Interviewer: The target is an AAA family ATPase from Bifidobacterium breve.

Target sequence: MARIDLMNNERARSFFDGDLDVSRILRNISLETGVPITTDTLVLLDEIQECPRALTALKYFCEDAREYHVIATGSYMGIARHAGRTRSAKSVR

Starting nanobody: QVQLVESGGGLVQAGGSLRLSCAVSGRTSSINSMGWFRQAPGKEREFVAGITWSDGSTYVADSAKGRFTISRDNAKNSVYLQMDSLKPEDTALYYCAATRALFGGDFWPEELFDYWGQGTQVTVSS

Predicted starting complex, target first:
């Protein structure tokens, strides 16, 4: 398991700056955690609300790298669920 | 807490269609993803389809790709599973489930799901 706490790891939040290249992001997570990342490795992003661009990156994993086991959790995920009555619901990300 | 109520199951001929619904109530602010799981007699429960609550990204298991579509209605706090081109192998008890987790891939382990409905039976006859 490669676990990143996005609340308490400012360097890891920076992995999501710039281009959201899923291969680069996985490589950076591997270096930060010391865990080799294969398609069998669980990648856990904790407190993802602290890094809105990481939420955006999940979509790129969905589109480009679905074979990787990427899972995210967070305390404020329910705020984003206002999308059904949205003006800028994504702004809380 | 959170209550999940499935509906729309029933008996249908092979090649037919059904639409399952899952109504969500209670403290829904903690839900970030919802999924459909199914369990056929004598088999382990398996992931069928999932949707992220925040942006609507969807995931469908290989066994159901091209045939099943998951969708949501945020105004009604409901999730739907449209099941087309049904086969006898789709016969199972179908569960709606909810979690705080978000997923970036096809791996949706049932162990992460905190809330489960009671299930609705789908039976596909030859």
């Amino acid at each position: 398991m490669a676990r990143i706490d996005l609340m308490n790891n400012e360097r890891a939040r920076s992995f999501f700056d710039g281009d959201l290249d899923v291969s680069r992001i996985l490589r950076n997570i591997s270096l930060e955690t010391g865990v080799p990342i294969t398609t069998d490795t669980l990648v856990l992003l904790d407190e993802i609300q602290e890094c809105p661009r990481a939420l955006t990156a999940l979509k790129y994993f969905c589109e480009d790298a679905r074979e990787y086991h990427v899972i995210a959790t967070g305390s404020y995920m329910g705020i984003a669920r206002h999308a059904g009555r949205t003006r800028s619901a994504k702004s809380v990300r | 807490q959170v209550q999940l109520v499935e509906s729309g199951g029933g008996l249908v001929q092979a090649g037919g269609s059904l639409r399952l619904s899952c109504a969500v109530s209670g403290r829904t602010s903690s839900i970030n993803s919802m999924g459909w799981f199914r369990q056929a007699p004598g088999k382990e429960r398996e992931f069928v389809a999932g949707i992220t609550w925040s942006d609507g990204s969807t995931y469908v298991a290989d066994s159901a790709k091209g045939r099943f579509t998951i969708s949501r209605d945020n105004a009604k706090n409901s999730v739907y599973l449209q099941m087309d081109s049904l086969k006898p192998e789709d016969t199972a008890l179908y569960y709606c489930a909810a979690t705080r987790a978000l997923f970036g891939g096809d791996f949706w382990p049932e162990e992460l799901f905190d809330y489960w409905g009671q299930g609705t039976q789908v039976t596909v006859s030859s």

Designer: Every structure and outcome here is a computed prediction, and nothing is measured.

Interviewer: With each chain numbered sequentially, what does G104S+F107E in the nanobody's CDR3 do?

Designer: Predicted affinity is far lower. In the starting binder, Gly104 makes backbone hydrogen bonds with target Cys62 and Val70, and Phe107 rests against target His69. The mutant has no reliable pose. Trading an aromatic ring for a charge may cost packing, but the serine could also be responsible.

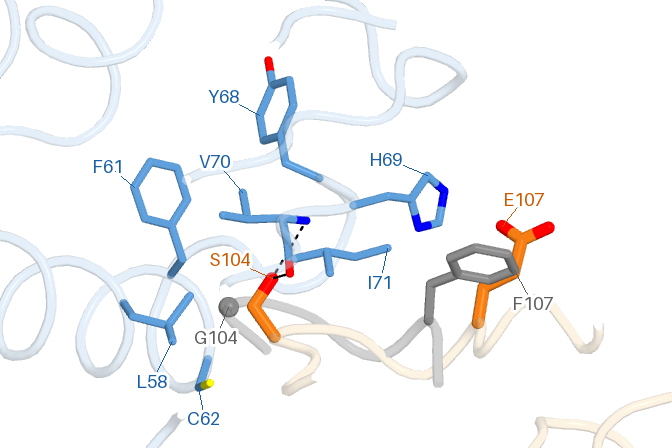
G104S+F107E near target Cys62, His69 and Val70, with old side chains gray, new ones orange and target residues blue. Each close-up shows one of several predicted models, with close polar atoms joined by dashes; the text goes by what most predictions agree on, which may be fewer bonds.

Interviewer: And G104L+F107Y, at the same positions?

Designer: That ranks worse than the start. Tyrosine keeps a ring that could meet target His69, while leucine adds bulk where the binder's backbone approaches target Val70. The binding mode is uncertain, so I cannot separate their effects.

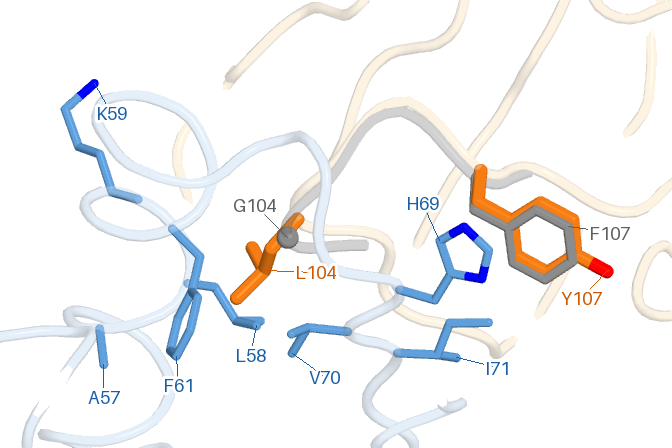
G104L+F107Y laid onto the earlier pose, near target Leu58, Phe61 and His69.

Interviewer: What about S57D+L102V?

Designer: The pair is expected to reduce affinity. Binder Ser57, in CDR2, has no steady contact, but Leu102 touches target Leu58 and pairs its backbone with target Ala72. The shorter valine may reach less of that hydrophobic surface, though no dependable pose confirms it.

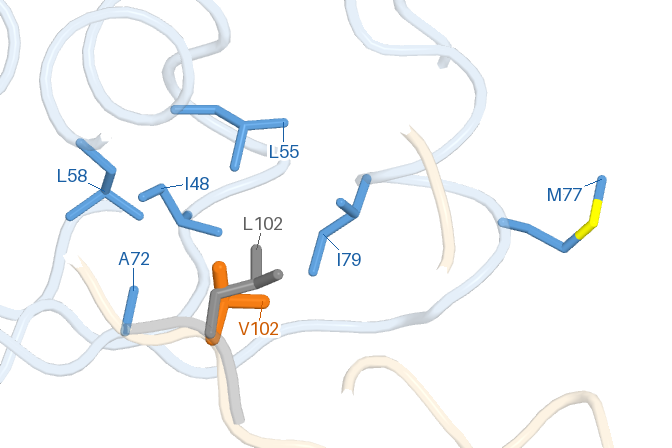
L102V near target Ile48, Leu55, Leu58 and Ala72.

Interviewer: How does G104F+G105A fare?

Designer: It is far inferior to the start by the score. Binder Gly105 only grazes target Arg66, Tyr68 and Val70, next to the hydrogen-bonded Gly104. Replacing both glycines could crowd the site or restrict the loop's shape, and the mutant cannot be placed with confidence.

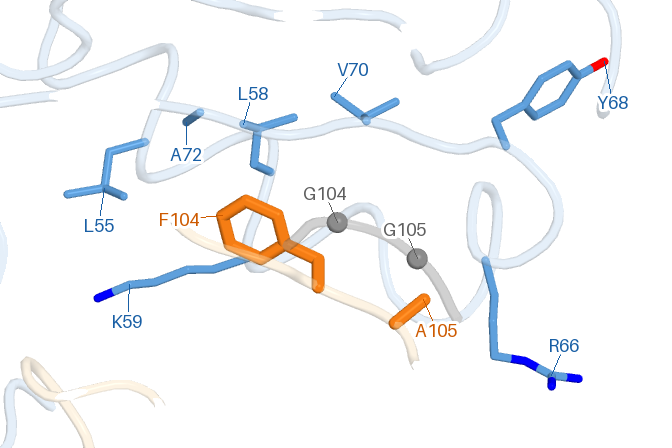
G104F+G105A near target Leu58, Arg66, Tyr68 and Val70.

Interviewer: And L102G+G105S?

Designer: It is predicted to be strongly deleterious, so the start remains the running best. Glycine removes the side chain that meets target Leu58 and may loosen the backbone paired with target Ala72. The serine could contribute too, and the new contacts are unresolved.

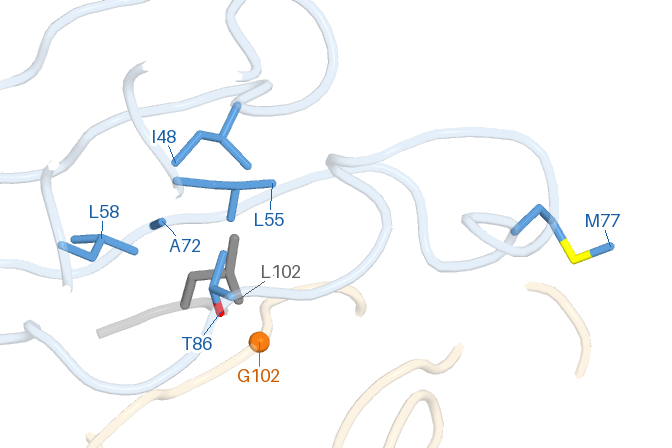
L102G near target Leu55, Leu58 and Ala72.

Interviewer: What happens with L102W+F107Y?

Designer: Predicted affinity is higher, and this becomes the running best. Binder Trp102 keeps the backbone bond to target Ala72 and spreads across target Ile48, Leu55, Leu58, Ala72 and Thr73. Binder Tyr107 reaches target Leu42 and Ile71 as well as His69. The pose shifts, and binder Leu112 now meets target Ile79. The broad indole plausibly covers this hydrophobic patch better than leucine, although the gain belongs to the pair.

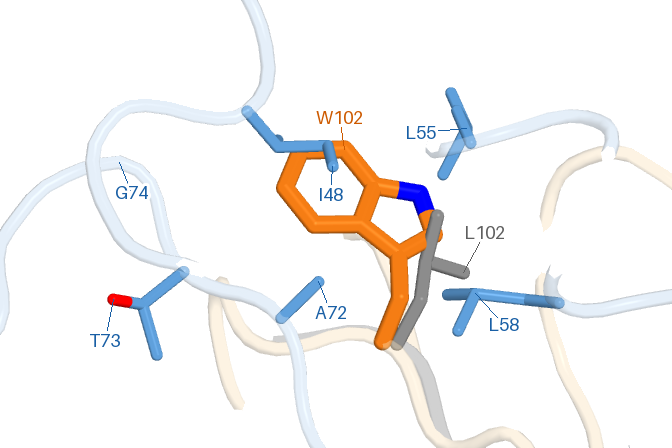
L102W with the old binder laid onto the new pose, near target Ile48, Leu55, Leu58 and Ala72.

Interviewer: On that background, what does D55E+G104I do?

Designer: It ranks better, and both edits carry forward. Binder Asp55 only brushes target Lys59, and Glu55 has no steady partner. Binder Ile104 keeps the backbone bond to target Val70, loses the one to Cys62, and packs against target Phe61, Cys62 and Val70. Beta-branched side chains favor an extended backbone, which may suit pairing with this target strand. Among other shifts, binder Ser57 replaces Tyr59 against target Cys62, and binder Asp106 trades its backbone bond to target Arg66 for a hydrogen bond to His69.

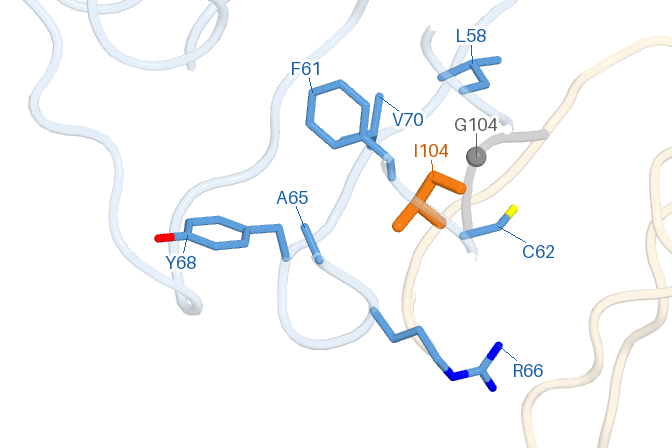
G104I near target Phe61, Cys62 and Val70.

Interviewer: How about D106Q+Y107A?

Designer: Predicted affinity is much lower, with no trustworthy pose. Alanine removes the ring lying against target Leu42 and Ile71, and glutamine may disturb the hydrogen bond to target His69. Lost aromatic packing is a reasonable suspect, but it is not isolated.

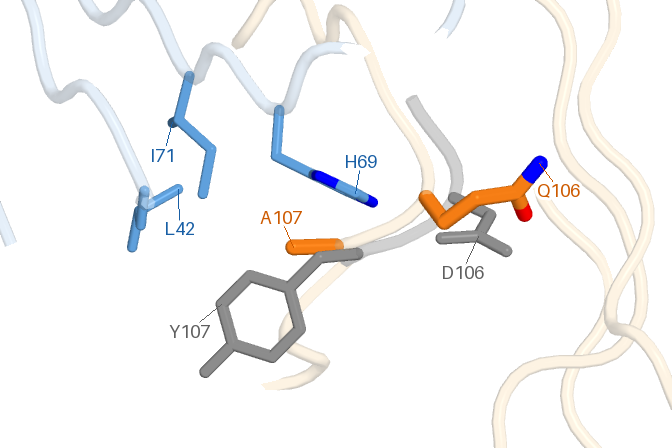
D106Q+Y107A laid onto the earlier pose, near target Leu42, His69 and Ile71.

Interviewer: And E55I+D106H?

Designer: This is predicted to be neutral and is not kept. Binder Ile55 gains contact with target Leu58 and Lys59, while binder His106 lies against target His69 and bonds to it through the backbone. However, binder Ser57 leaves target Cys62, and binder Thr58 and Tyr59 lose target Arg66. The gains and losses may cancel.

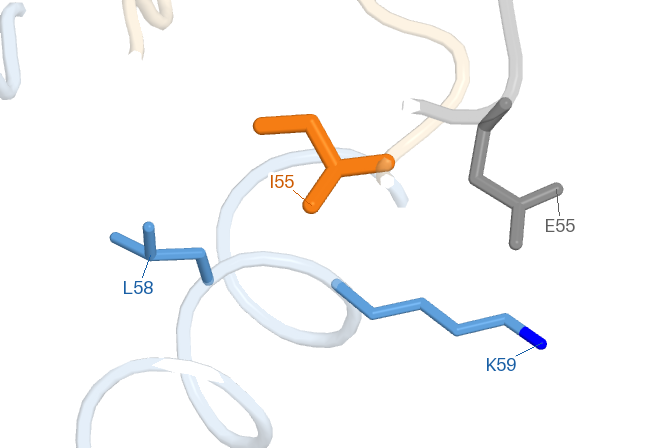
E55I near target Leu58 and Lys59.

Interviewer: What does A101V do alone?

Designer: It ranks far worse than the running best. Binder Ala101 makes only glancing contact with target Ala72 and Thr73, and the mutant has no settled placement. Those contacts do not explain so large a drop, though there may be little room beside the paired backbone of binder Trp102.

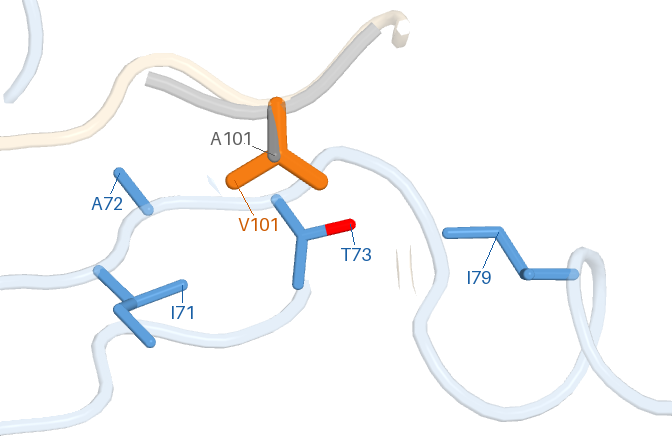
A101V laid onto the earlier pose, near target Ile71, Ala72 and Thr73.

Interviewer: And S57L, in CDR2?

Designer: It is expected to reduce affinity sharply. Binder Ser57 sits against target Cys62, and with leucine the binding mode becomes uncertain. I infer that this spot on the target helix suits a small side chain.

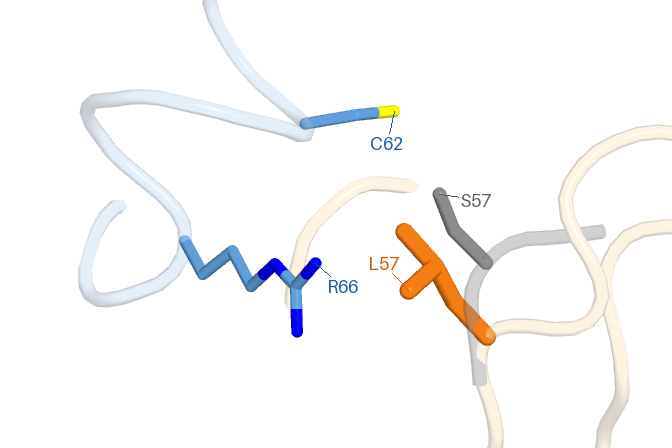
S57L near target Cys62 and Arg66.

Interviewer: What comes of D106T?

Designer: The edit is predicted to be beneficial and joins the running best. Like the aspartate, binder Thr106 hydrogen-bonds to target His69, but now through its backbone. Binder Tyr107 regains target His69, and binder Glu55 touches target Leu58. Threonine's preference for extended conformations may help align the loop with the target strand.

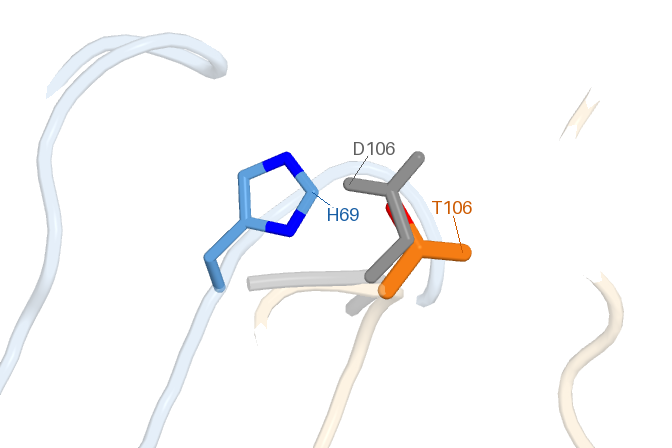
D106T beside target His69.

Interviewer: How does I31Y+I104V compare?

Designer: It is superior by the score, and both edits stay. Binder position 31, in CDR1, has no steady contact before or after. Binder Val104 retains the backbone bond to target Val70 and the packing against target Leu58, Phe61 and Val70, but gives up Cys62, which binder Tyr59 now touches. Binder Glu55 and Trp102 lose target Leu58. The smaller valine may fit more comfortably, but the contacts do not clearly explain the gain.

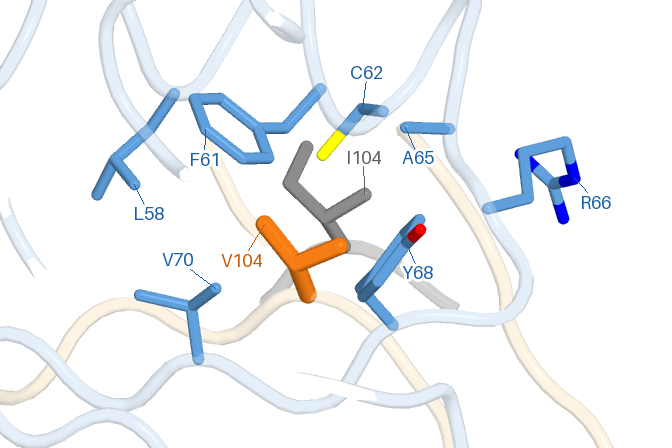
I104V near target Leu58, Phe61, Cys62 and Val70.

Interviewer: What about Y59N+F103I?

Designer: Predicted affinity is far lower, and no convincing pose emerges. Binder Tyr59 covers target Cys62 and Arg66, while binder Phe103 lies on target Ile71. Both rings give way to smaller side chains, so packing could be lost at either site.

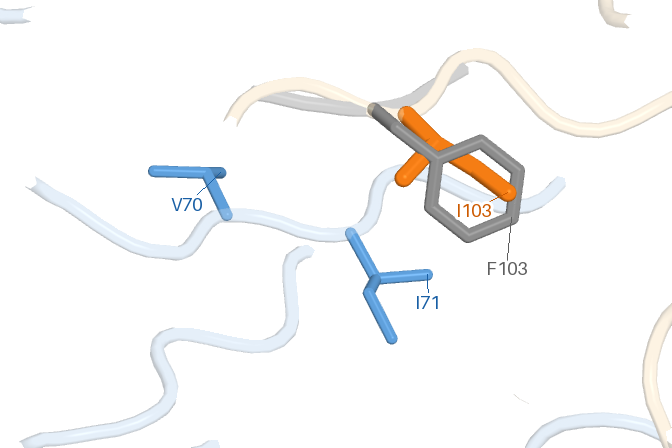
F103I laid onto the earlier pose, near target Val70 and Ile71.

Interviewer: And W102F+Y107W?

Designer: It ranks about level with the running best, which stays. Binder Phe102 keeps target Leu55 and the backbone bond to Ala72, but no longer packs against target Ile48 or Ala72. Binder Trp107 holds target Leu42 and His69 and exchanges Ile71 for Asp40. Both sites seem to tolerate another aromatic, unless one edit offsets the other.

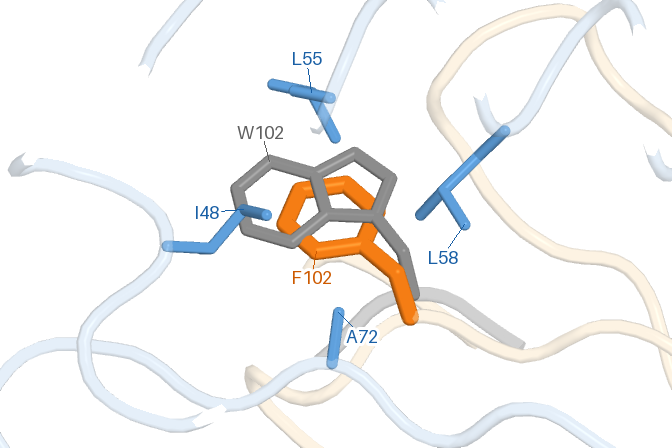
W102F near target Ile48, Leu55 and Ala72.

Interviewer: What does S57R+F103Y do?

Designer: The pair is predicted to be highly deleterious. Arginine puts a long, charged side chain where serine meets target Cys62, and tyrosine adds a hydroxyl to the ring on target Ile71. The new contacts are uncertain. Crowding at binder position 57 would agree with S57L, so the tyrosine is not necessarily at fault.

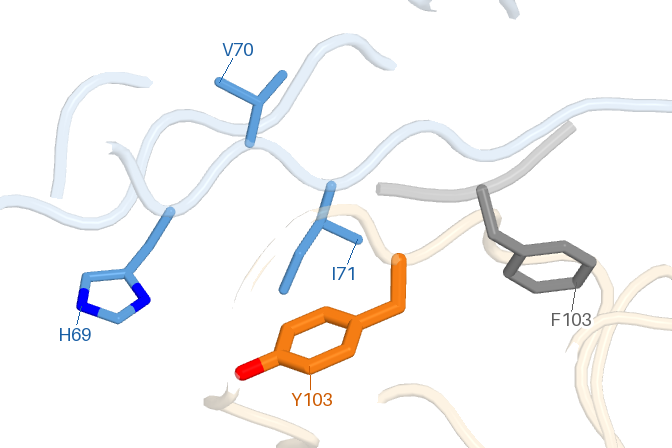
F103Y near target His69, Val70 and Ile71.

Interviewer: How about T58V?

Designer: Predicted affinity is essentially unchanged, and threonine stays. Either binder residue hydrogen-bonds to target Arg66 through its backbone, which probably explains why the side-chain hydroxyl is dispensable.

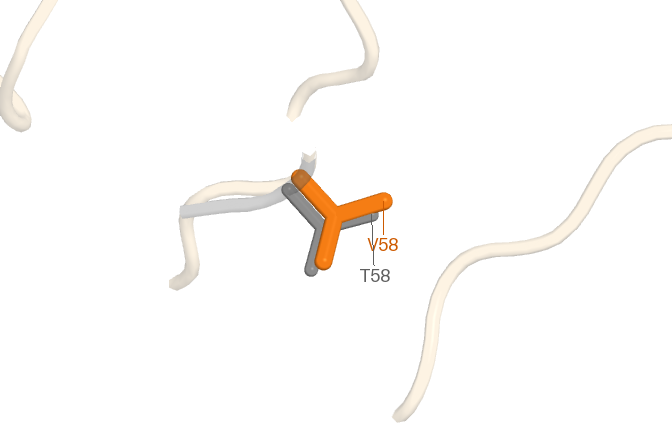
T58V, with no target residue close enough to be drawn.

Interviewer: And R100M?

Designer: It is predicted to be neutral and is not carried forward. Binder Arg100 has no steady contact in the running best. Methionine reaches target Tyr76 and Met77, but binder Leu112 loses target Ile79, possibly an even trade.

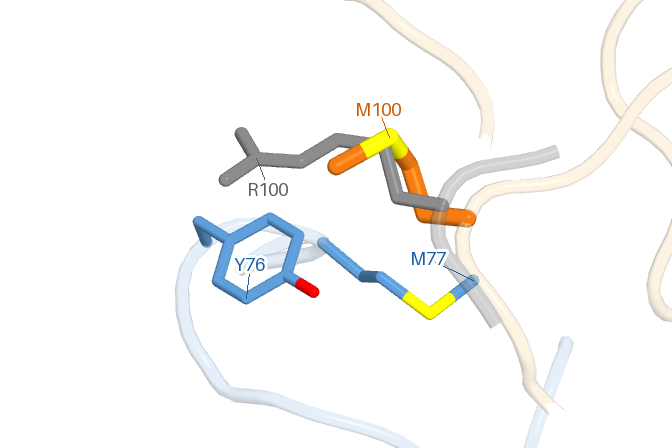
R100M near target Tyr76 and Met77.

Interviewer: Which design is best overall?

Designer: The one carrying I31Y+D55E+L102W+G104V+D106T+F107Y, which ranks far better than the start and has a confidently predicted interface.

Final sequence: QVQLVESGGGLVQAGGSLRLSCAVSGRTSSYNSMGWFRQAPGKEREFVAGITWSEGSTYVADSAKGRFTISRDNAKNSVYLQMDSLKPEDTALYYCAATRAWFVGTYWPEELFDYWGQGTQVTVSS

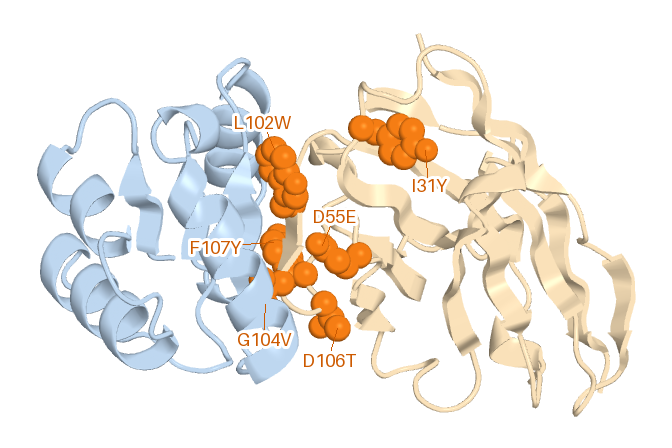
The whole final complex, with the target pale blue, the binder pale orange and side chains that differ from the start as orange spheres.

Interviewer: What does this target want from a binder?

Designer: The predictions favor a CDR3 whose backbone bonds along the target strand at His69, Val70 and Ala72, while its side chains cover the neighboring hydrophobic surface. That means a large aromatic at binder 102, facing target Ile48 and Leu55, and another at binder 107, facing target Leu42 and His69. Threonine is preferred at binder 106. At binder 104, valine or isoleucine suits target Phe61 and Val70. Mutants with serine, leucine or phenylalanine there rank worse, though all carry a second edit and lack Trp102.

Binder Phe103, Pro109 and Leu112 gather around target Ile71. In the final model, CDR2 adds support: binder Trp53 lies against target Leu55 and Lys59, binder Glu55 forms a salt bridge with that lysine, and binder Tyr59 covers target Cys62 and Arg66.

The predictions argue against enlarging binder Ser57 or Ala101. With less certainty, because those edits come in pairs, they also disfavor replacing binder Gly105 or removing the rings at 59, 103 and 107. New hydrophobic contacts bring no predicted gain in the mutants with Ile55 or Met100, where existing contacts are lost in exchange.